Client: The target is the Rieske domain of YhfW, a putative Rieske 2Fe-2S iron-sulfur protein from Bacillus subtilis.

Target sequence: KPDVQFEDISPGEGKAVTINGRRAGAFRDETGCLHLVDTTCTHLGCEVEWNDSEHTWDCPCHGSRFKPSGEVVEGPAIKPLKQIDLD

Starting minibinder: SAAERYREARRRRAIENAKRLMRRILEGDPDAFVERMGGEEALEDLESLIKYFEDVDDEELKRLRRRLRRVVERRRAQ

This is the structural model for those sequences.
Amino acid sequence: KPDVQFEDISPGEGKAVTINGRRAGAFRDETGCLHLVDTTCTHLGCEVEWNDSEHTWDCPCHGSRFKPSGEVVEGPAIKPLKQIDLD
Amino acid sequence: SAAERYREARRRRAIENAKRLMRRILEGDPDAFVERMGGEEALEDLESLIKYFEDVDDEELKRLRRRLRRVVERRRAQ
């Protein structure tokens, strides 16, 4: 279950959340749409953290960075963050 | 600036973490690591790590990259 209400995430804001017991990140875009990603870095599995100043998910381990929706901005990761689709 | 110091600190930490990871892989069982981390996907991740840090002027990292590159090359030849 999500431990954090998604309604509390404002447009332009990203936040770490828990979905069905799994770590995740939520970002609400400027149109109000919610983007959910697995915060497991696709380079060797560290947990990425939200960078509010640059609006990226930053991996603290080897420097990978991802767009709010999960696409790679900076390596060494080469694959986007896994998307989470709520039923 | 604070933002520049943050980015520089993150870069230094990433370099030290890369060295720590490479040492752990090379001193342990590299074949088991590759299998556990997805086989070919693990090799791609290791190659990306090696390339991402290729311009870093750190003698230990240079040695670790060369040794790790040999592991990747050996696995791809199999």

Consultant: Nothing here is measured; all structures and effects on binding are a model's predictions.

Client: What does R10→K in the binder's first helix do?

Consultant: It is predicted to weaken binding. R10 rests against target R65, positive charge beside positive charge. Lysine keeps that charge without arginine's flat end, which may pack better. The variant has no reliable pose, so the starting design remains the reference.

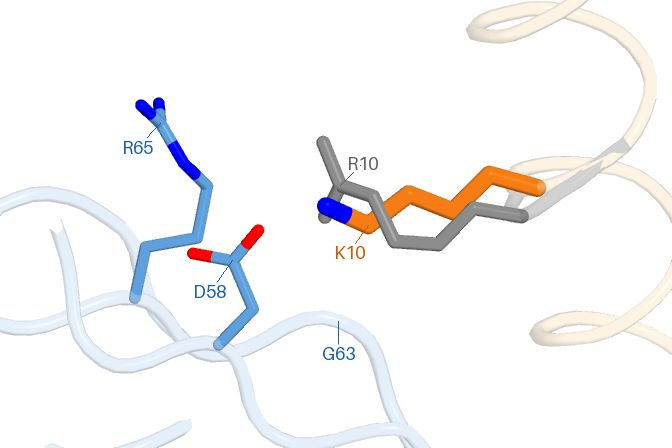
R10→K overlaid on the earlier pose near target D58, G63 and R65, with the old side chain gray, the new orange and target residues blue. In every panel, a dashed line is a polar contact in that particular model; some don't hold up in repeat predictions, and the text doesn't count them.

Client: And Y6→K with Y52→P?

Consultant: That variant is inferior by the score, with no dependable placement. Binder Y6 only grazes target N51 and D58, but Y52, in helix 3, hydrogen-bonds to target E74 and lies against E74, G75 and P76. Proline cannot make that bond and disrupts helices, though either replacement could be responsible.

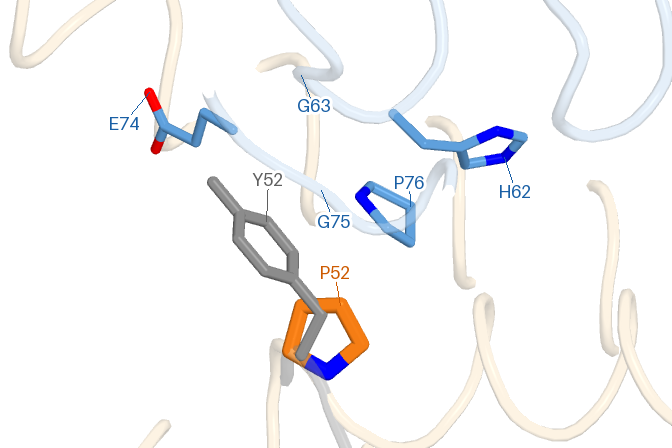
Y52→P overlaid on the earlier pose by target E74, G75 and P76.

Client: What about M37→I and S48→F?

Consultant: Together they are predicted to diminish binding, and the pose is uncertain. Binder M37, in helix 2, just brushes target L44, while S48 touches target P76 and hydrogen-bonds to its backbone. Phenylalanine lacks the hydroxyl and may be too bulky, but its effect is not isolated.

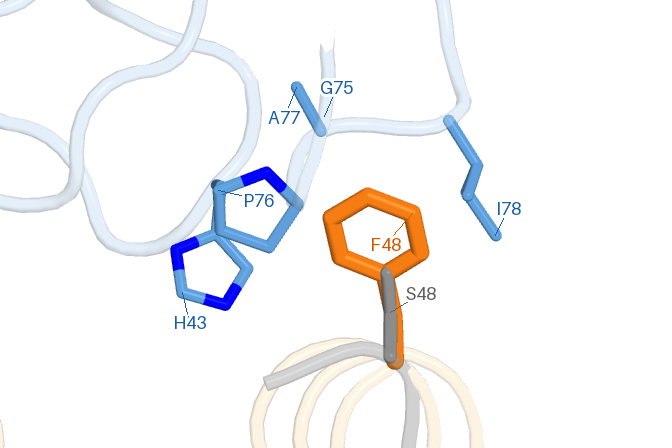
S48→F overlaid on the earlier pose near target H43, P76 and I78.

Client: Suppose the binder takes F33→I and L49→I.

Consultant: The score is essentially unchanged, so the reference stays. Binder I49 sits against target H43 and H62 as leucine does, suggesting that either aliphatic shape fits. Position 33 loses a marginal touch on target L44, and binder R10 picks up target D58.

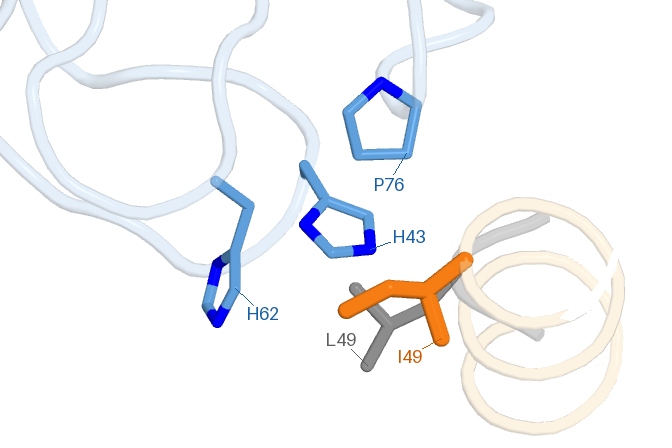
L49→I beside target H43, H62 and P76.

Client: How do Y6→T and R7→W fare?

Consultant: The pair is predicted to weaken binding. Tryptophan cannot form binder R7's salt bridge to target E54, and threonine shortens a side chain already only just reaching the target. The lost bridge is a plausible cause, but there is no trustworthy pose to check.

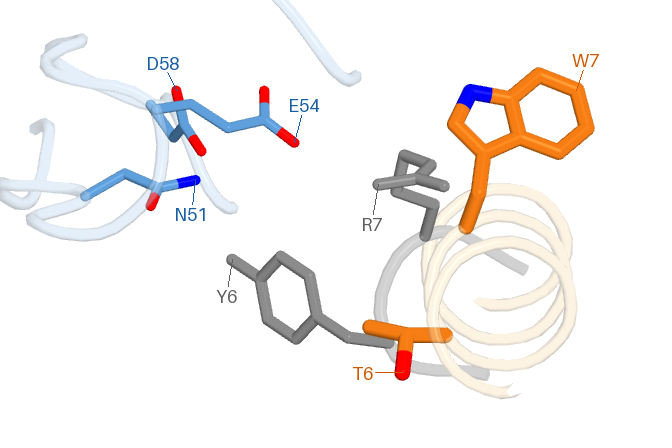
R7→W and Y6→T overlaid on the earlier pose near target N51, E54 and D58.

Client: And R10→W with M37→F?

Consultant: Predicted binding holds about level, and neither is kept. Binder W10 trades the contact with target R65 for packing on G63 and a hydrogen bond to the C59 backbone, while F37 settles against target L44. Binder Y6, N17 and D45 also gain contacts, so the contacts alone do not explain the tie.

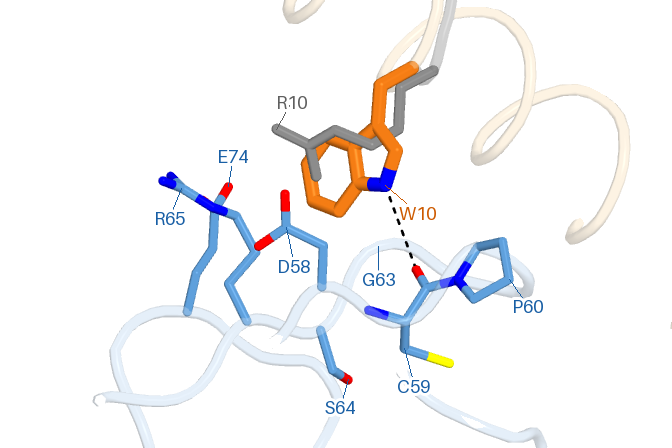
R10→W among target C59, G63 and R65.

Client: What happens with K51→A and Y52→H?

Consultant: By the score, it is roughly a draw, and the reference stands. Binder K51 has no stable target contact, and histidine might partly mimic Y52's polar ring over target E74 to P76. The pose is unreliable, however, so this is weak evidence of tolerance.

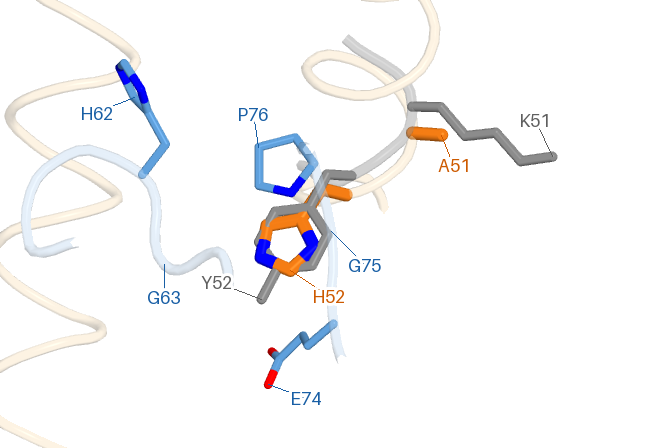
Y52→H and K51→A, with target E74, G75 and P76.

Client: What about R10→F alone?

Consultant: It is predicted to strengthen binding greatly and becomes the reference. Where arginine meets only target R65, phenylalanine covers D58, C59, G63 and R65. A neutral ring probably relieves repulsion and fits the flat surface at the glycine. The tryptophan variant's tie hints that ring size matters, though it carries a second replacement. Binder Y6 also gains a hydrogen bond to target D58, and N17 packs against target C61.

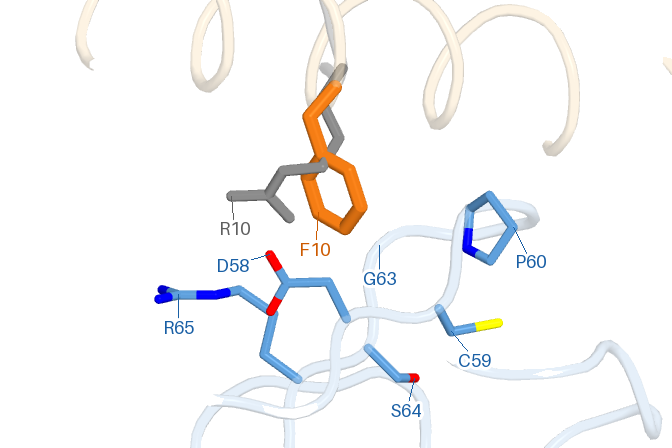
R10→F against target D58, C59, G63 and R65.

Client: On that reference, what does Y52→R do?

Consultant: It is inferior by the score. Binder R52 forms a salt bridge with target E74, hydrogen-bonds to the G75 backbone and still touches G75 and P76, but no longer packs on E74. Binder L21 also reaches target H62. Tyrosine's ring may be worth more here than an exposed charge pair.

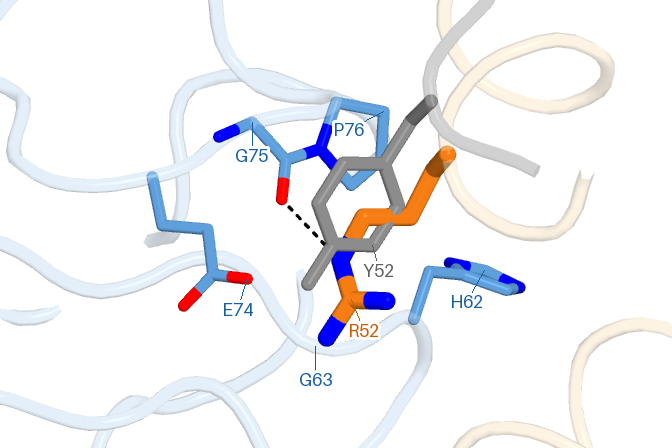
Y52→R beside target E74, G75 and P76.

Client: And A3→R with F53→Y?

Consultant: These are predicted to boost binding, and both carry forward. Binder A3 makes no lasting contact, whereas arginine reaches target E54. At binder position 53, a ring that only skims target H62 acquires a hydroxyl that bonds to its backbone. Binder D45 also meets target L44. Either replacement, or both, could supply the gain.

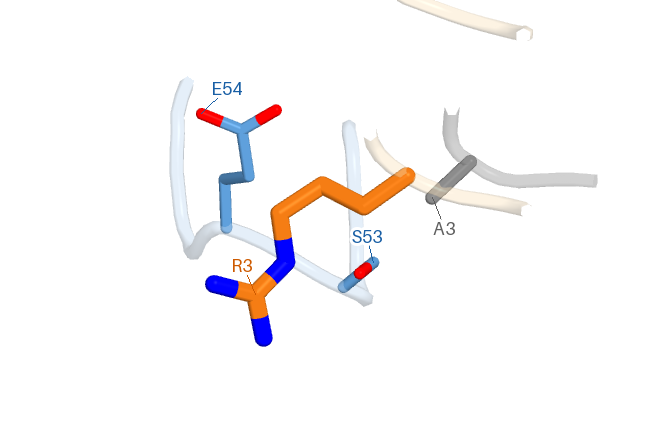
A3→R near target S53 and E54.

Client: What comes of R7→Q with Y53→F?

Consultant: That variant is far inferior by the score. Binder Q7 hardly reaches target E54, giving up arginine's salt bridge and its packing on E54 and R65. Binder F53 loses the bond to target H62. A new bridge from binder R3 to E54 evidently does not compensate, and the two losses cannot be weighed separately.

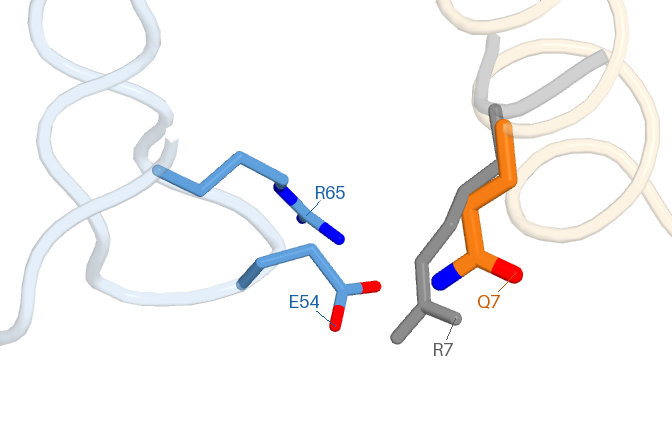
R7→Q near target E54 and R65.

Client: How about M37→Q and E41→K?

Consultant: The model predicts stronger binding, making this the reference. Binder Q37 brushes target L44 much as methionine does. In helix 3, E41 only grazes target K79, while K41 hydrogen-bonds to the backbone of target T42 and H43. Lysine suits backbone carbonyls, making it the likelier contributor, though that is unproven.

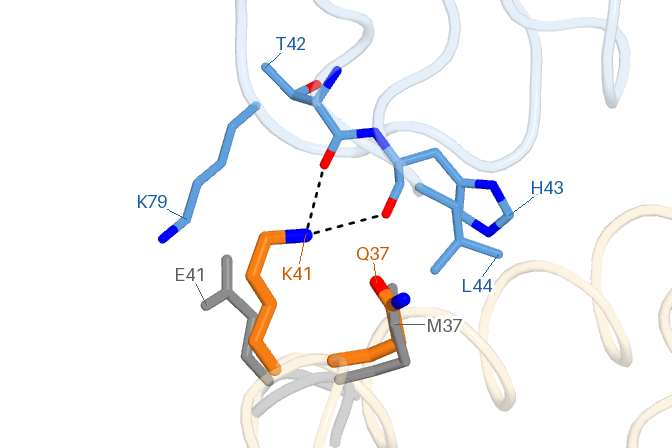
E41→K and M37→Q near target T42, H43, L44 and K79.

Client: And R3→K with L49→Y?

Consultant: Predicted binding weakens sharply, with no credible pose. In the reference, binder R3 hydrogen-bonds to target S53 and touches E54, while L49 nestles against target H43, H62 and P76. Tyrosine could crowd that site, or lysine could lose the bonds; this variant cannot say which.

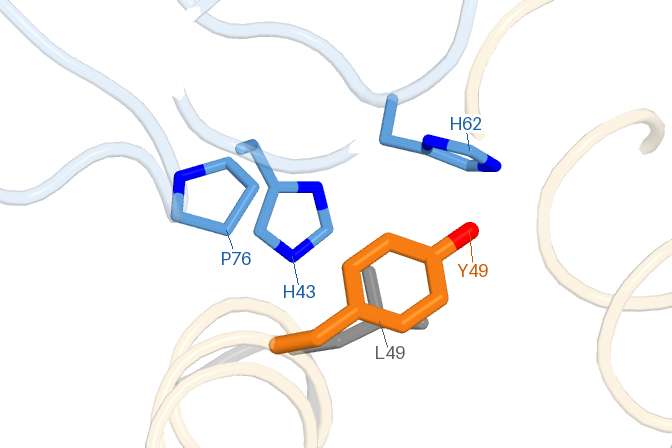
L49→Y overlaid on the earlier pose among target H43, H62 and P76.

Client: What do R13→A and Y52→N give?

Consultant: They are predicted to diminish binding greatly, and the placement is uncertain. Binder R13 has no steady target contact, so suspicion falls on N52, probably too small to cover target E74, G75 and P76. An indirect role for R13 remains possible.

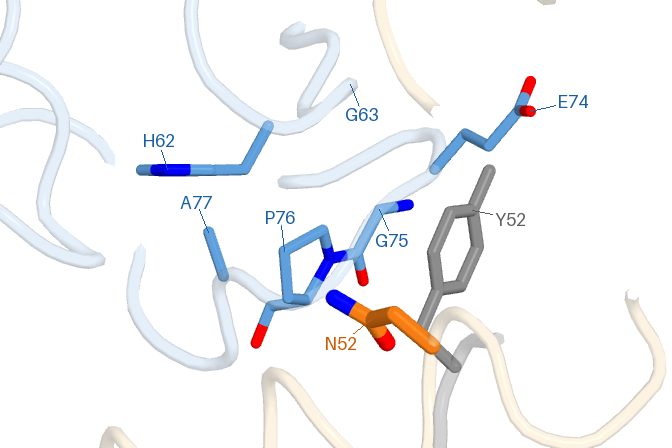
Y52→N overlaid on the earlier pose near target E74, G75 and P76.

Client: And R3→K by itself?

Consultant: It leaves the score about the same, and the reference keeps arginine. Binder K3 touches target S53 without arginine's hydrogen bonds or its contact with E54. Those seem dispensable, which points to L49→Y as the main problem in the earlier pair.

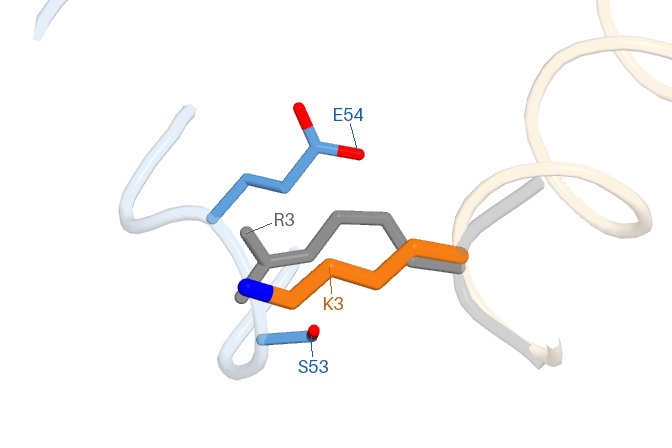
R3→K beside target S53 and E54.

Client: What about R24→E and L68→V?

Consultant: This variant is superior by the score, and both are kept. Neither binder position, in helices 1 and 4, steadily touches the target before or after. Binder Q37 now packs on target L44, while L21 leaves target H62. The contacts do not explain the gain; an effect on the binder's fold or charge is conceivable.

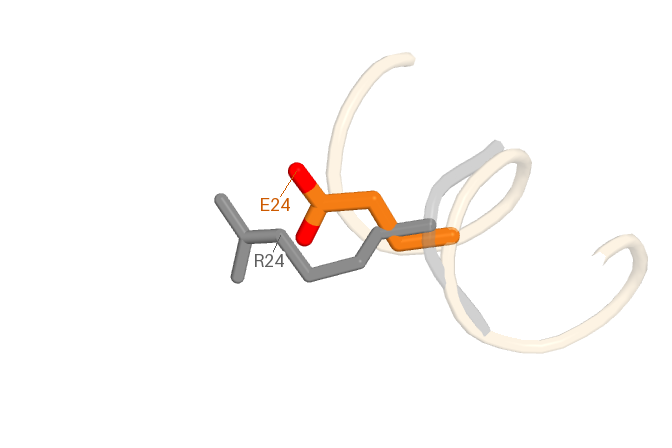
R24→E, with no target residue close enough to draw.

Client: Which design is best overall?

Consultant: That last variant, which is far superior to the start by the score and has a confidently predicted interface. It carries A3→R, R10→F, R24→E, M37→Q, E41→K, F53→Y and L68→V.

Final sequence: SARERYREAFRRRAIENAKRLMREILEGDPDAFVERQGGEKALEDLESLIKYYEDVDDEELKRLRRRVRRVVERRRAQ

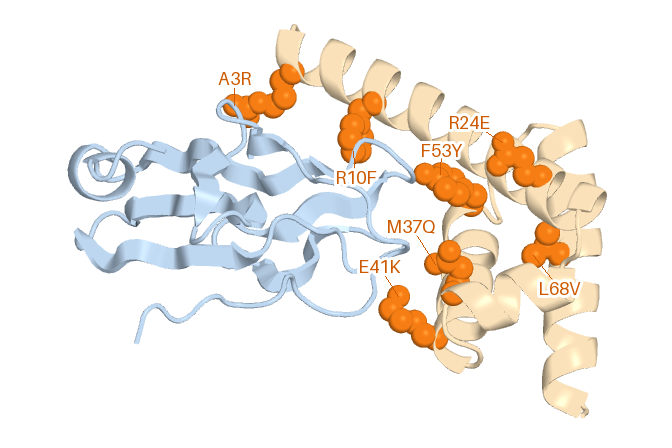
The final complex, with the target pale blue, the binder pale orange and side chains differing from the start as orange spheres.

Client: What does this target want from a binder?

Consultant: The predictions favor an interface carried by helices 1 and 3. In helix 1, the clearest preference is phenylalanine at 10, covering target D58, C59, G63 and R65. Around it, the best design has R7 paired with target E54, Y6 bonded to D58, A14 against H62, and N17 bonded to the P60 and C61 backbone. Position 3 accepts arginine or lysine.

In helix 3, they favor tyrosine at 52 over target E74 to P76, and leucine or perhaps isoleucine at 49 against target H43 and H62. Hydrogen bonds to the target's backbone recur: binder K41 to T42, S48 to P76, and Y53 to H62, although none is tested alone.

The predictions argue against a positive charge at binder position 10 and arginine at 52. On evidence from paired replacements, they also discourage large rings at 48 or 49, proline or asparagine at 52, and giving up R7 or the hydroxyl of Y53.